TusA is a small sulfur-carrier protein involved in making 2-thiouridine in tRNA, and the version targeted here came from Alphaproteobacteria. The site was a mostly helical surface of mixed hydrophobic and charged residues, with an adjoining loop.

Target sequence: MADSDTLLDLRGLKCPLPALKTRKALSRVAAGTVIRVECTDPMAAIDIPHLIGDTGDHIEEQSREGDLLVFRIRKA

Starting nanobody: QLQLVESGGGLVQAGGSMRLSCAASGTDFSYYAGWHRQAPGKQRELVAKILFGRPSYDDSVKGRFTISRDNTKNTVYLQMNSLKVEDTAVYYCAAYAEFDDLFLYWGQGTQVTVSS

Folding the sequences together gives this model.
């Protein structure tokens, strides 16, 4: 995790909670902030990109480490 | 508090159609509502959801079921077409309350029985 990223740890949470909590976190940060979202529900790979497409923020990185899904999302 | 009441279930012939309704009271739906079903001896499974206005479906019902939301009636629907015997189950509505993602609320369920 880059030292400037804000961690949002959503491991163990199931649909729809990773997307709902990501939306809430993005509403609370200033433009340019990077949130690192970590989750384990495979549905997050569908739900989070859909959310970000609607909010106009940017997924700068998306990766998988075993069952762990990681999104780096920049607030626009 | 959000209260959910399902309706519209009953007996239907295979190949038929049925629409389920899930009416919310106490507060409005948040960004998420889903329909689950539980057949006898099986685990409850998600069959359709609407999240941030986008529907998605389990593969077993894709093309046959449609979830929709009517904000003027604070109601979520499940239109079920081309029903099969294997769709027989108790159908439950689940949702989060508006402005709150702490508790998933469930209705009491409505029985759908598909006869051959």
């Amino acid at each position: 995790m880059a030292d400037s990223d804000t961690l949002l740890d959503l491991r163990g949470l199931k649909c729809p909670l990773p997307a709902l909590k990501t939306r809430k976190a993005l509403s609370r940060v200033a433009a340019g902030t990077v949130i690192r979202v970590e989750c384990t529900d495979p549905m997050a790979a569908i739900d989070i990109p859909h959310l970000i497409g609607d909010t106009g923020d940017h997924i700068e990185e998306q990766s998988r480490e075993g069952d762990l899904l990681v999104f780096r999302i920049r607030k626009a | 508090q959000l209260q959910l009441v399902e309706s519209g279930g009953g007996l239907v012939q295979a190949g038929g159609s049925m629409r389920l309704s899930c009416a919310a009271s106490g507060t409005d739906f948040s960004y998420y509502a889903g329909w689950h079903r539980q057949a006898p001896g099986k685990q409850r499974e998600l069959v359709a959801k609407i999240l941030f206005g986008r529907p998605s479906y389990d593969d077993s019902v894709k093309g046959r079921f449609t979830i929709s939301r009517d904000n003027t009636k604070n109601t979520v629907y499940l239109q079920m077409n081309s029903l099969k015997v294997e769709d027989t189950a108790v159908y439950y509505c689940a949702a989060y309350a508006e402005f709150d993602d702490l508790f998933l609320y469930w209705g009491q369920g409505t029985q759908v029985t598909v006869s051959s």

Residues were numbered sequentially along each chain, without an antibody scheme. All structures and binding effects were computed, and none was checked by experiment. Each trial applied one or more swaps to the best nanobody so far, the template.

Trial 1 made the swap Y31D in CDR1, where the tyrosine lay against target R23 and hydrogen-bonded to it. Predicted affinity was essentially unchanged, and the template stayed. The aspartate formed a salt bridge with R23, apparently a fair exchange for the ring's contacts.

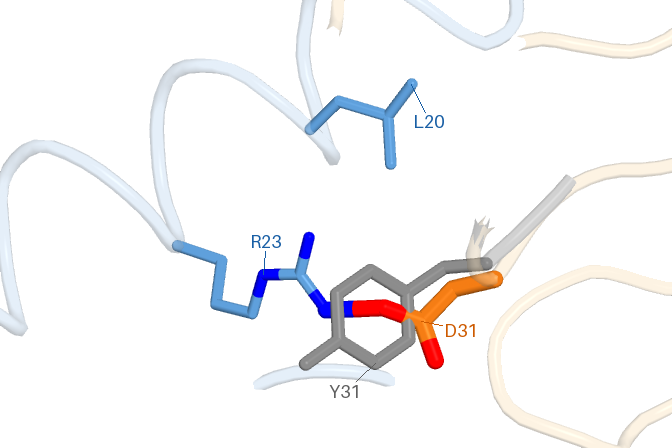
Y31D, with the old side chain gray, the new one orange, and target L20 and R23 blue. Each close-up shows one of several predicted models, with close polar atoms joined by dashes; the description keeps to bonds found in a majority of the models.

Trial 2, Y96F, removed the hydroxyl from a CDR3 tyrosine touching target P16, L17 and L20. Predicted binding held level, and the swap was not kept. Phenylalanine contacted only L20, suggesting that the other contacts brought little net benefit.

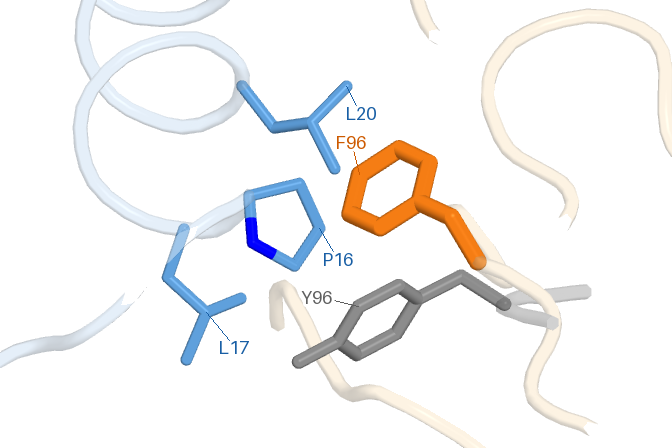
Y96F beside target P16, L17 and L20.

In trial 3, L51I altered a CDR2 leucine resting on target P16 and D47. The swap was predicted to impair binding. No reliable pose emerged, though isoleucine's branching nearer the backbone may have fitted this spot poorly.

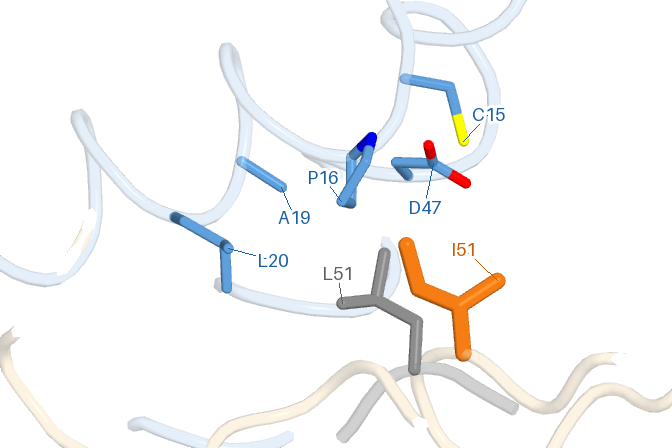
L51I with target C15, P16, A19, L20 and D47.

Trial 4, Y96D, returned to the tyrosine over target P16, L17 and L20. Predicted affinity rose, and this variant became the template. Aspartate, like phenylalanine, touched only L20, so the contacts did not explain the gain.

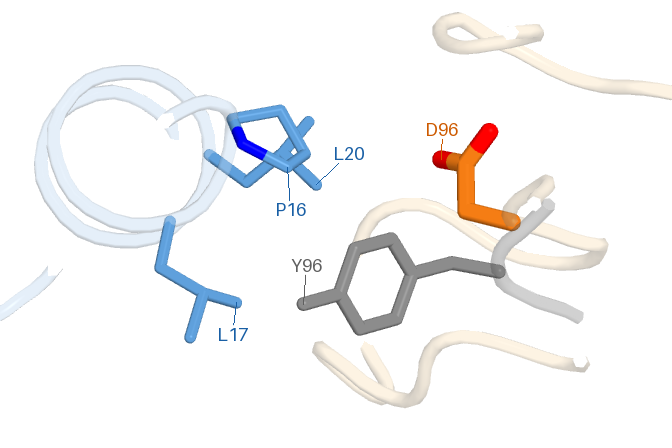
Y96D beside target P16, L17 and L20.

Trial 5 combined Y31D/F52E/S56F. Binder Y31 had contacted target L20 and R23, F52 had covered target A19, L20, R23 and L51, and S56 had grazed target M43. The set was predicted to destabilize the complex severely, and the model could not place the nanobody with confidence. Putting a charge on a largely hydrophobic patch through F52E was a plausible cause, but that swap was not isolated.

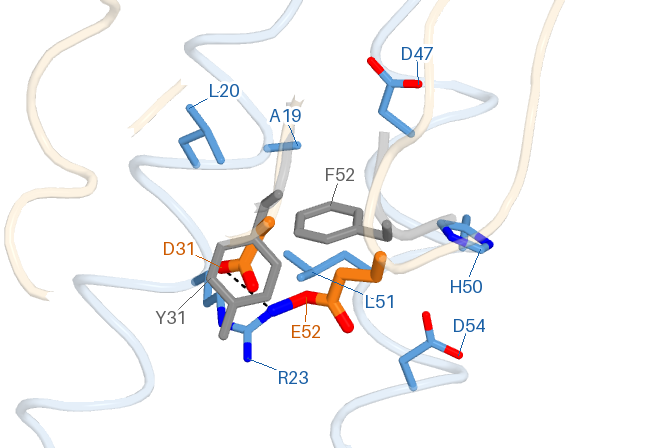
F52E and Y31D with target A19, L20, R23, D47, H50, L51 and D54.

Trial 6 introduced Y31L/R54Y/F103K. Binder Y31 touched target L20 and R23, while F103 had no lasting contact. Binder R54 lay against target H50, hydrogen-bonded to its backbone and formed a salt bridge with target D54. Together the swaps were predicted to improve binding, and all entered the template. The new L31 still met L20 and R23, Y54 rested on H50, and K103 remained unengaged. The lost polar bonds thus seemed dispensable, although no single swap could be credited.

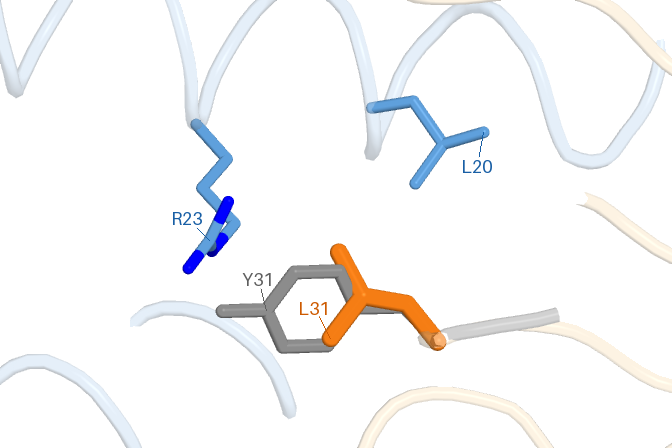
Y31L beside target L20 and R23.

Trial 7, L51H, replaced the leucine against target P16 and D47. Predicted affinity fell sharply, leaving no dependable pose. A flat, polar ring probably substituted poorly for an aliphatic side chain next to the proline.

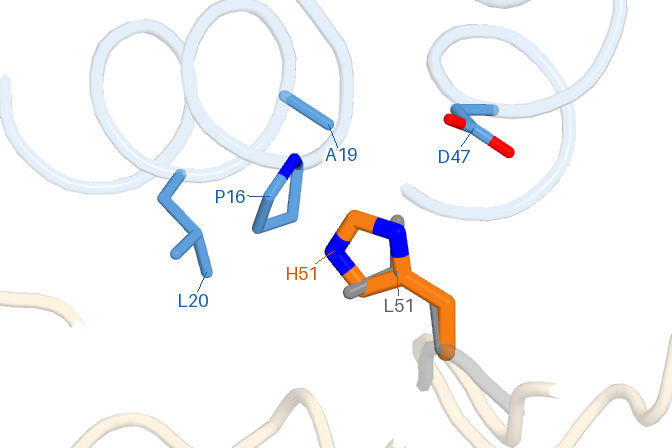
L51H with target P16, A19, L20 and D47.

In trial 8, F52Q removed the ring that lay on target A19, L20 and L51. This was predicted to impair binding greatly. Glutamine still touched target L51 and hydrogen-bonded to target D54, but binder L51 lost contact with target P16. The new bond apparently could not repay the lost hydrophobic packing.

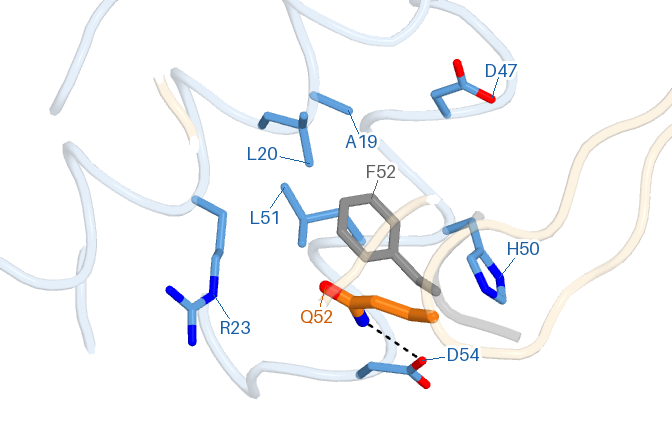
F52Q with target A19, L20, R23, D47, H50, L51 and D54.

Trial 9 tested Y32T/S56R/D101P. Binder Y32 had rested on target P16, S56 had brushed target I46 and H50, and D101 had formed a salt bridge with target K24. A large drop in predicted affinity followed, and the binding geometry became uncertain. Losing the ring, losing the charge pair or crowding position 56 could each have contributed.

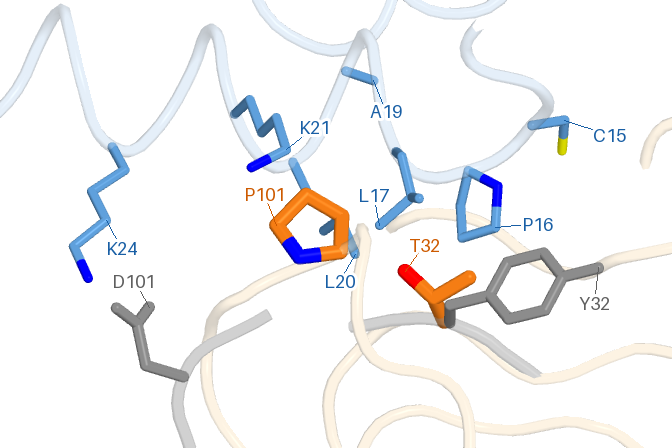
D101P and Y32T, laid onto the template's pose, with target C15, P16, L17, A19, L20, K21 and K24.

Trial 10 made L31P/Y54R/L102G. In the template, L31 met target L20 and R23, Y54 met target H50, and L102 lay along target L20, K21 and K24. The combination was predicted to destabilize the complex. Proline kept the contacts of L31 and arginine regained its earlier bonds, but glycine only skimmed target L17 and K21. Lost packing at 102 or altered loop flexibility may have been responsible.

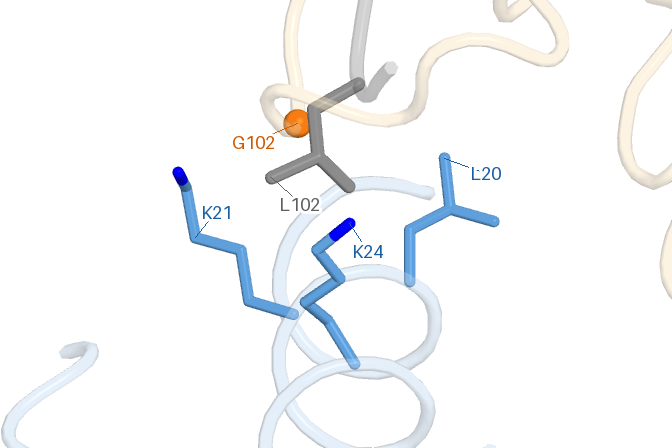
L102G beside target L20, K21 and K24.

Trial 11, L104W, enlarged a CDR3 residue touching target P16. Predicted affinity fell. Tryptophan also reached only P16, so its bulk may have been awkward to accommodate while gaining no new partner.

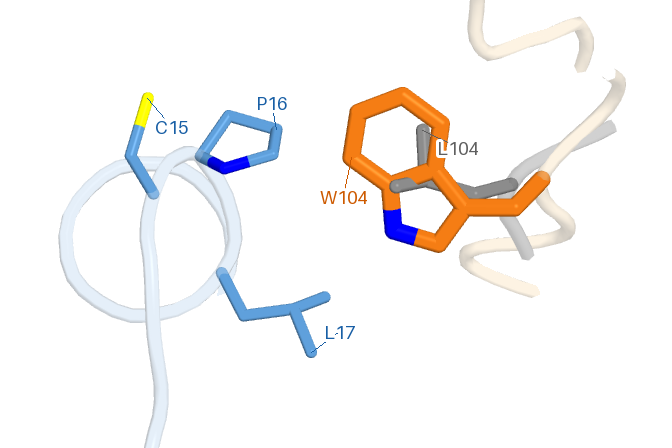
L104W with target C15, P16 and L17.

In trial 12, S56T added a methyl group to the CDR2 serine that lightly touched target I46 and H50. The swap was predicted to stabilize the complex and joined the template. Threonine settled against target M43, whose nonpolar side chain plausibly suited the extra methyl.

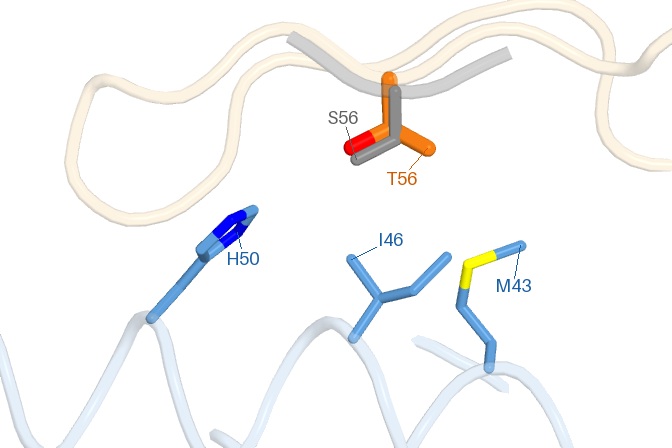
S56T beside target M43, I46 and H50.

Trial 13 combined L31P/A33M/E98D. Of these binder residues, only L31 had steady contacts, with target L20 and R23. Predicted affinity fell steeply. Proline retained only L20, M33 and D98 made no steady contact, and binder F52 traded target H50 for R23. The swaps may have reshaped the loops, but their separate effects were unknown.

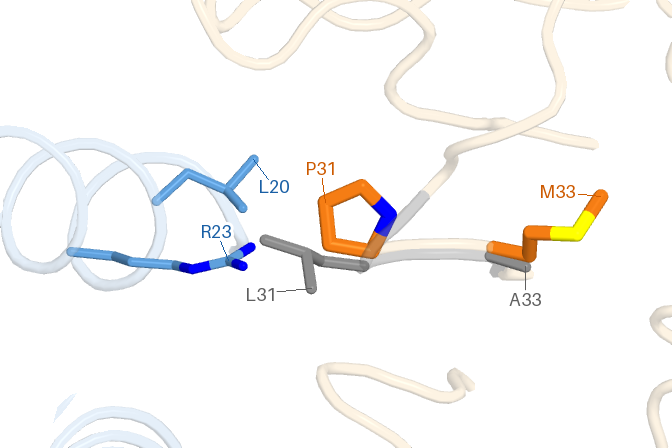
L31P and A33M with target L20 and R23.

Trial 14, Y32R, replaced the CDR1 ring lying on target P16. It was predicted to impair binding severely, and no trustworthy pose resulted. Aromatic rings often stack well on proline, a role that flexible, charged arginine probably could not fill.

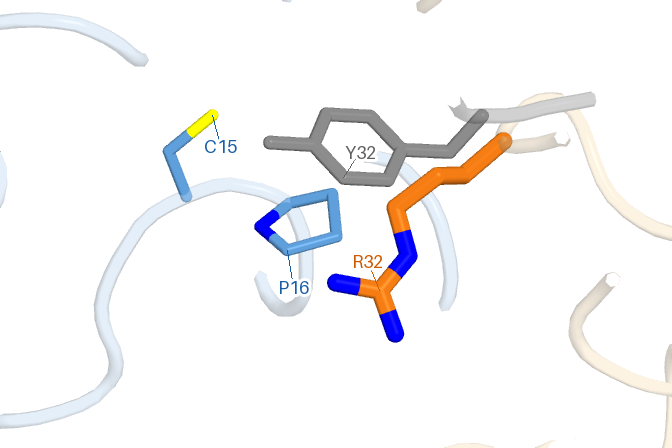
Y32R beside target C15 and P16.

In trial 15, L102I changed a leucine then touching target K21 and K24. Predicted affinity hardly moved, so the template stood. Isoleucine added contacts with target L17 and L20, and binder D100 gained a backbone hydrogen bond with K24, showing that more contacts need not mean stronger predicted binding.

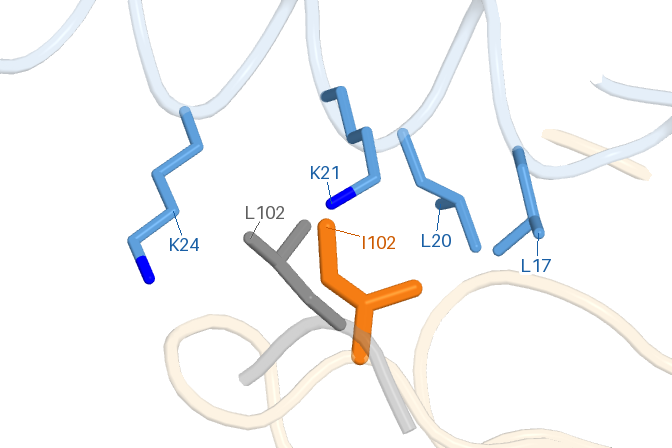
L102I with target L17, L20, K21 and K24.

Trial 16, Y32H, put a smaller ring in place of the tyrosine on target P16. This was predicted to destabilize the complex. Histidine kept the P16 contact, but binder K49 lost its contact with target C15. The loss was milder than with arginine, suggesting that a ring preserved part of tyrosine's role.

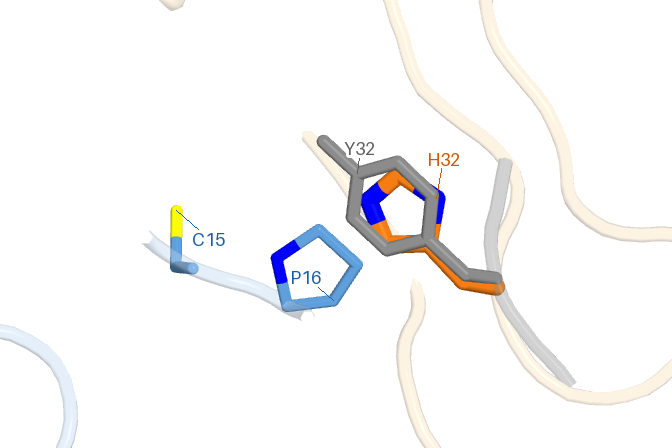
Y32H beside target C15 and P16.

Trial 17, L51D, placed an acid where leucine had met target P16 and D47. Predicted affinity fell greatly, and the nanobody could not be reliably positioned. Repulsion from D47 was plausible, while the isoleucine and histidine results suggested that leucine's shape and nonpolar surface mattered too.

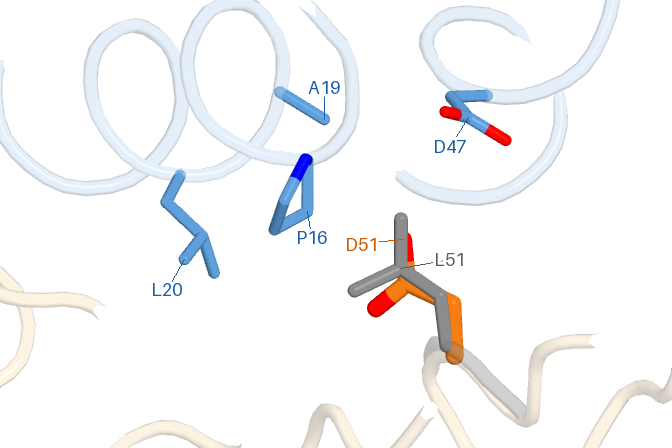
L51D, laid onto the template's pose, with target P16, A19, L20 and D47.

The best design was the template from trial 12, carrying Y31L/R54Y/S56T/Y96D/F103K. Its predicted binding was far better than that of the starting nanobody, and its interface was modeled with moderate confidence.

Final sequence: QLQLVESGGGLVQAGGSMRLSCAASGTDFSLYAGWHRQAPGKQRELVAKILFGYPTYDDSVKGRFTISRDNTKNTVYLQMNSLKVEDTAVYYCAADAEFDDLKLYWGQGTQVTVSS

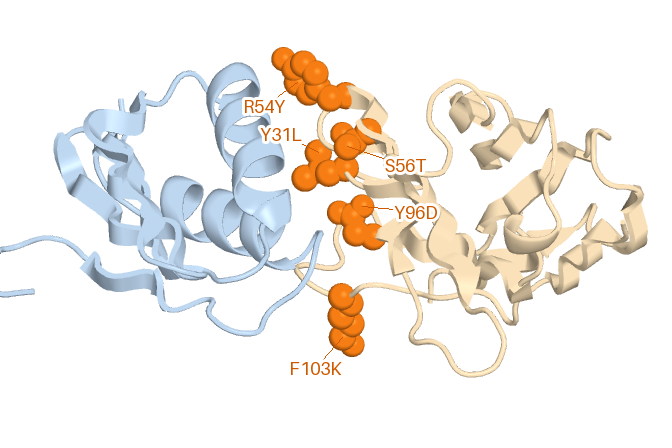
The final complex, with the target pale blue, the nanobody pale orange and the side chains changed from the start as orange spheres.

Overall, the predictions favored a binder that surrounded target P16 with tyrosine at 32 and leucines at 51 and 104, and laid phenylalanine 52 on the hydrophobic patch around target A19 and L51. They also favored threonine at 56 against target M43 and, for unclear reasons, aspartate at 96. Position 31, facing target L20 and R23, accepted tyrosine, aspartate or leucine, and 102 accepted leucine or isoleucine. Tyrosine at 54, against target H50, was supported only as part of a combination. Salt bridges from binder K49 to target D47 and from binder D101 to target K24 persisted, though neither was tested alone.

The predictions argued against polar or charged replacements at binder positions 32, 51 and 52, against even isoleucine at 51, and against tryptophan at 104. Combinations that put proline or glycine into the contacting loops also lowered predicted affinity.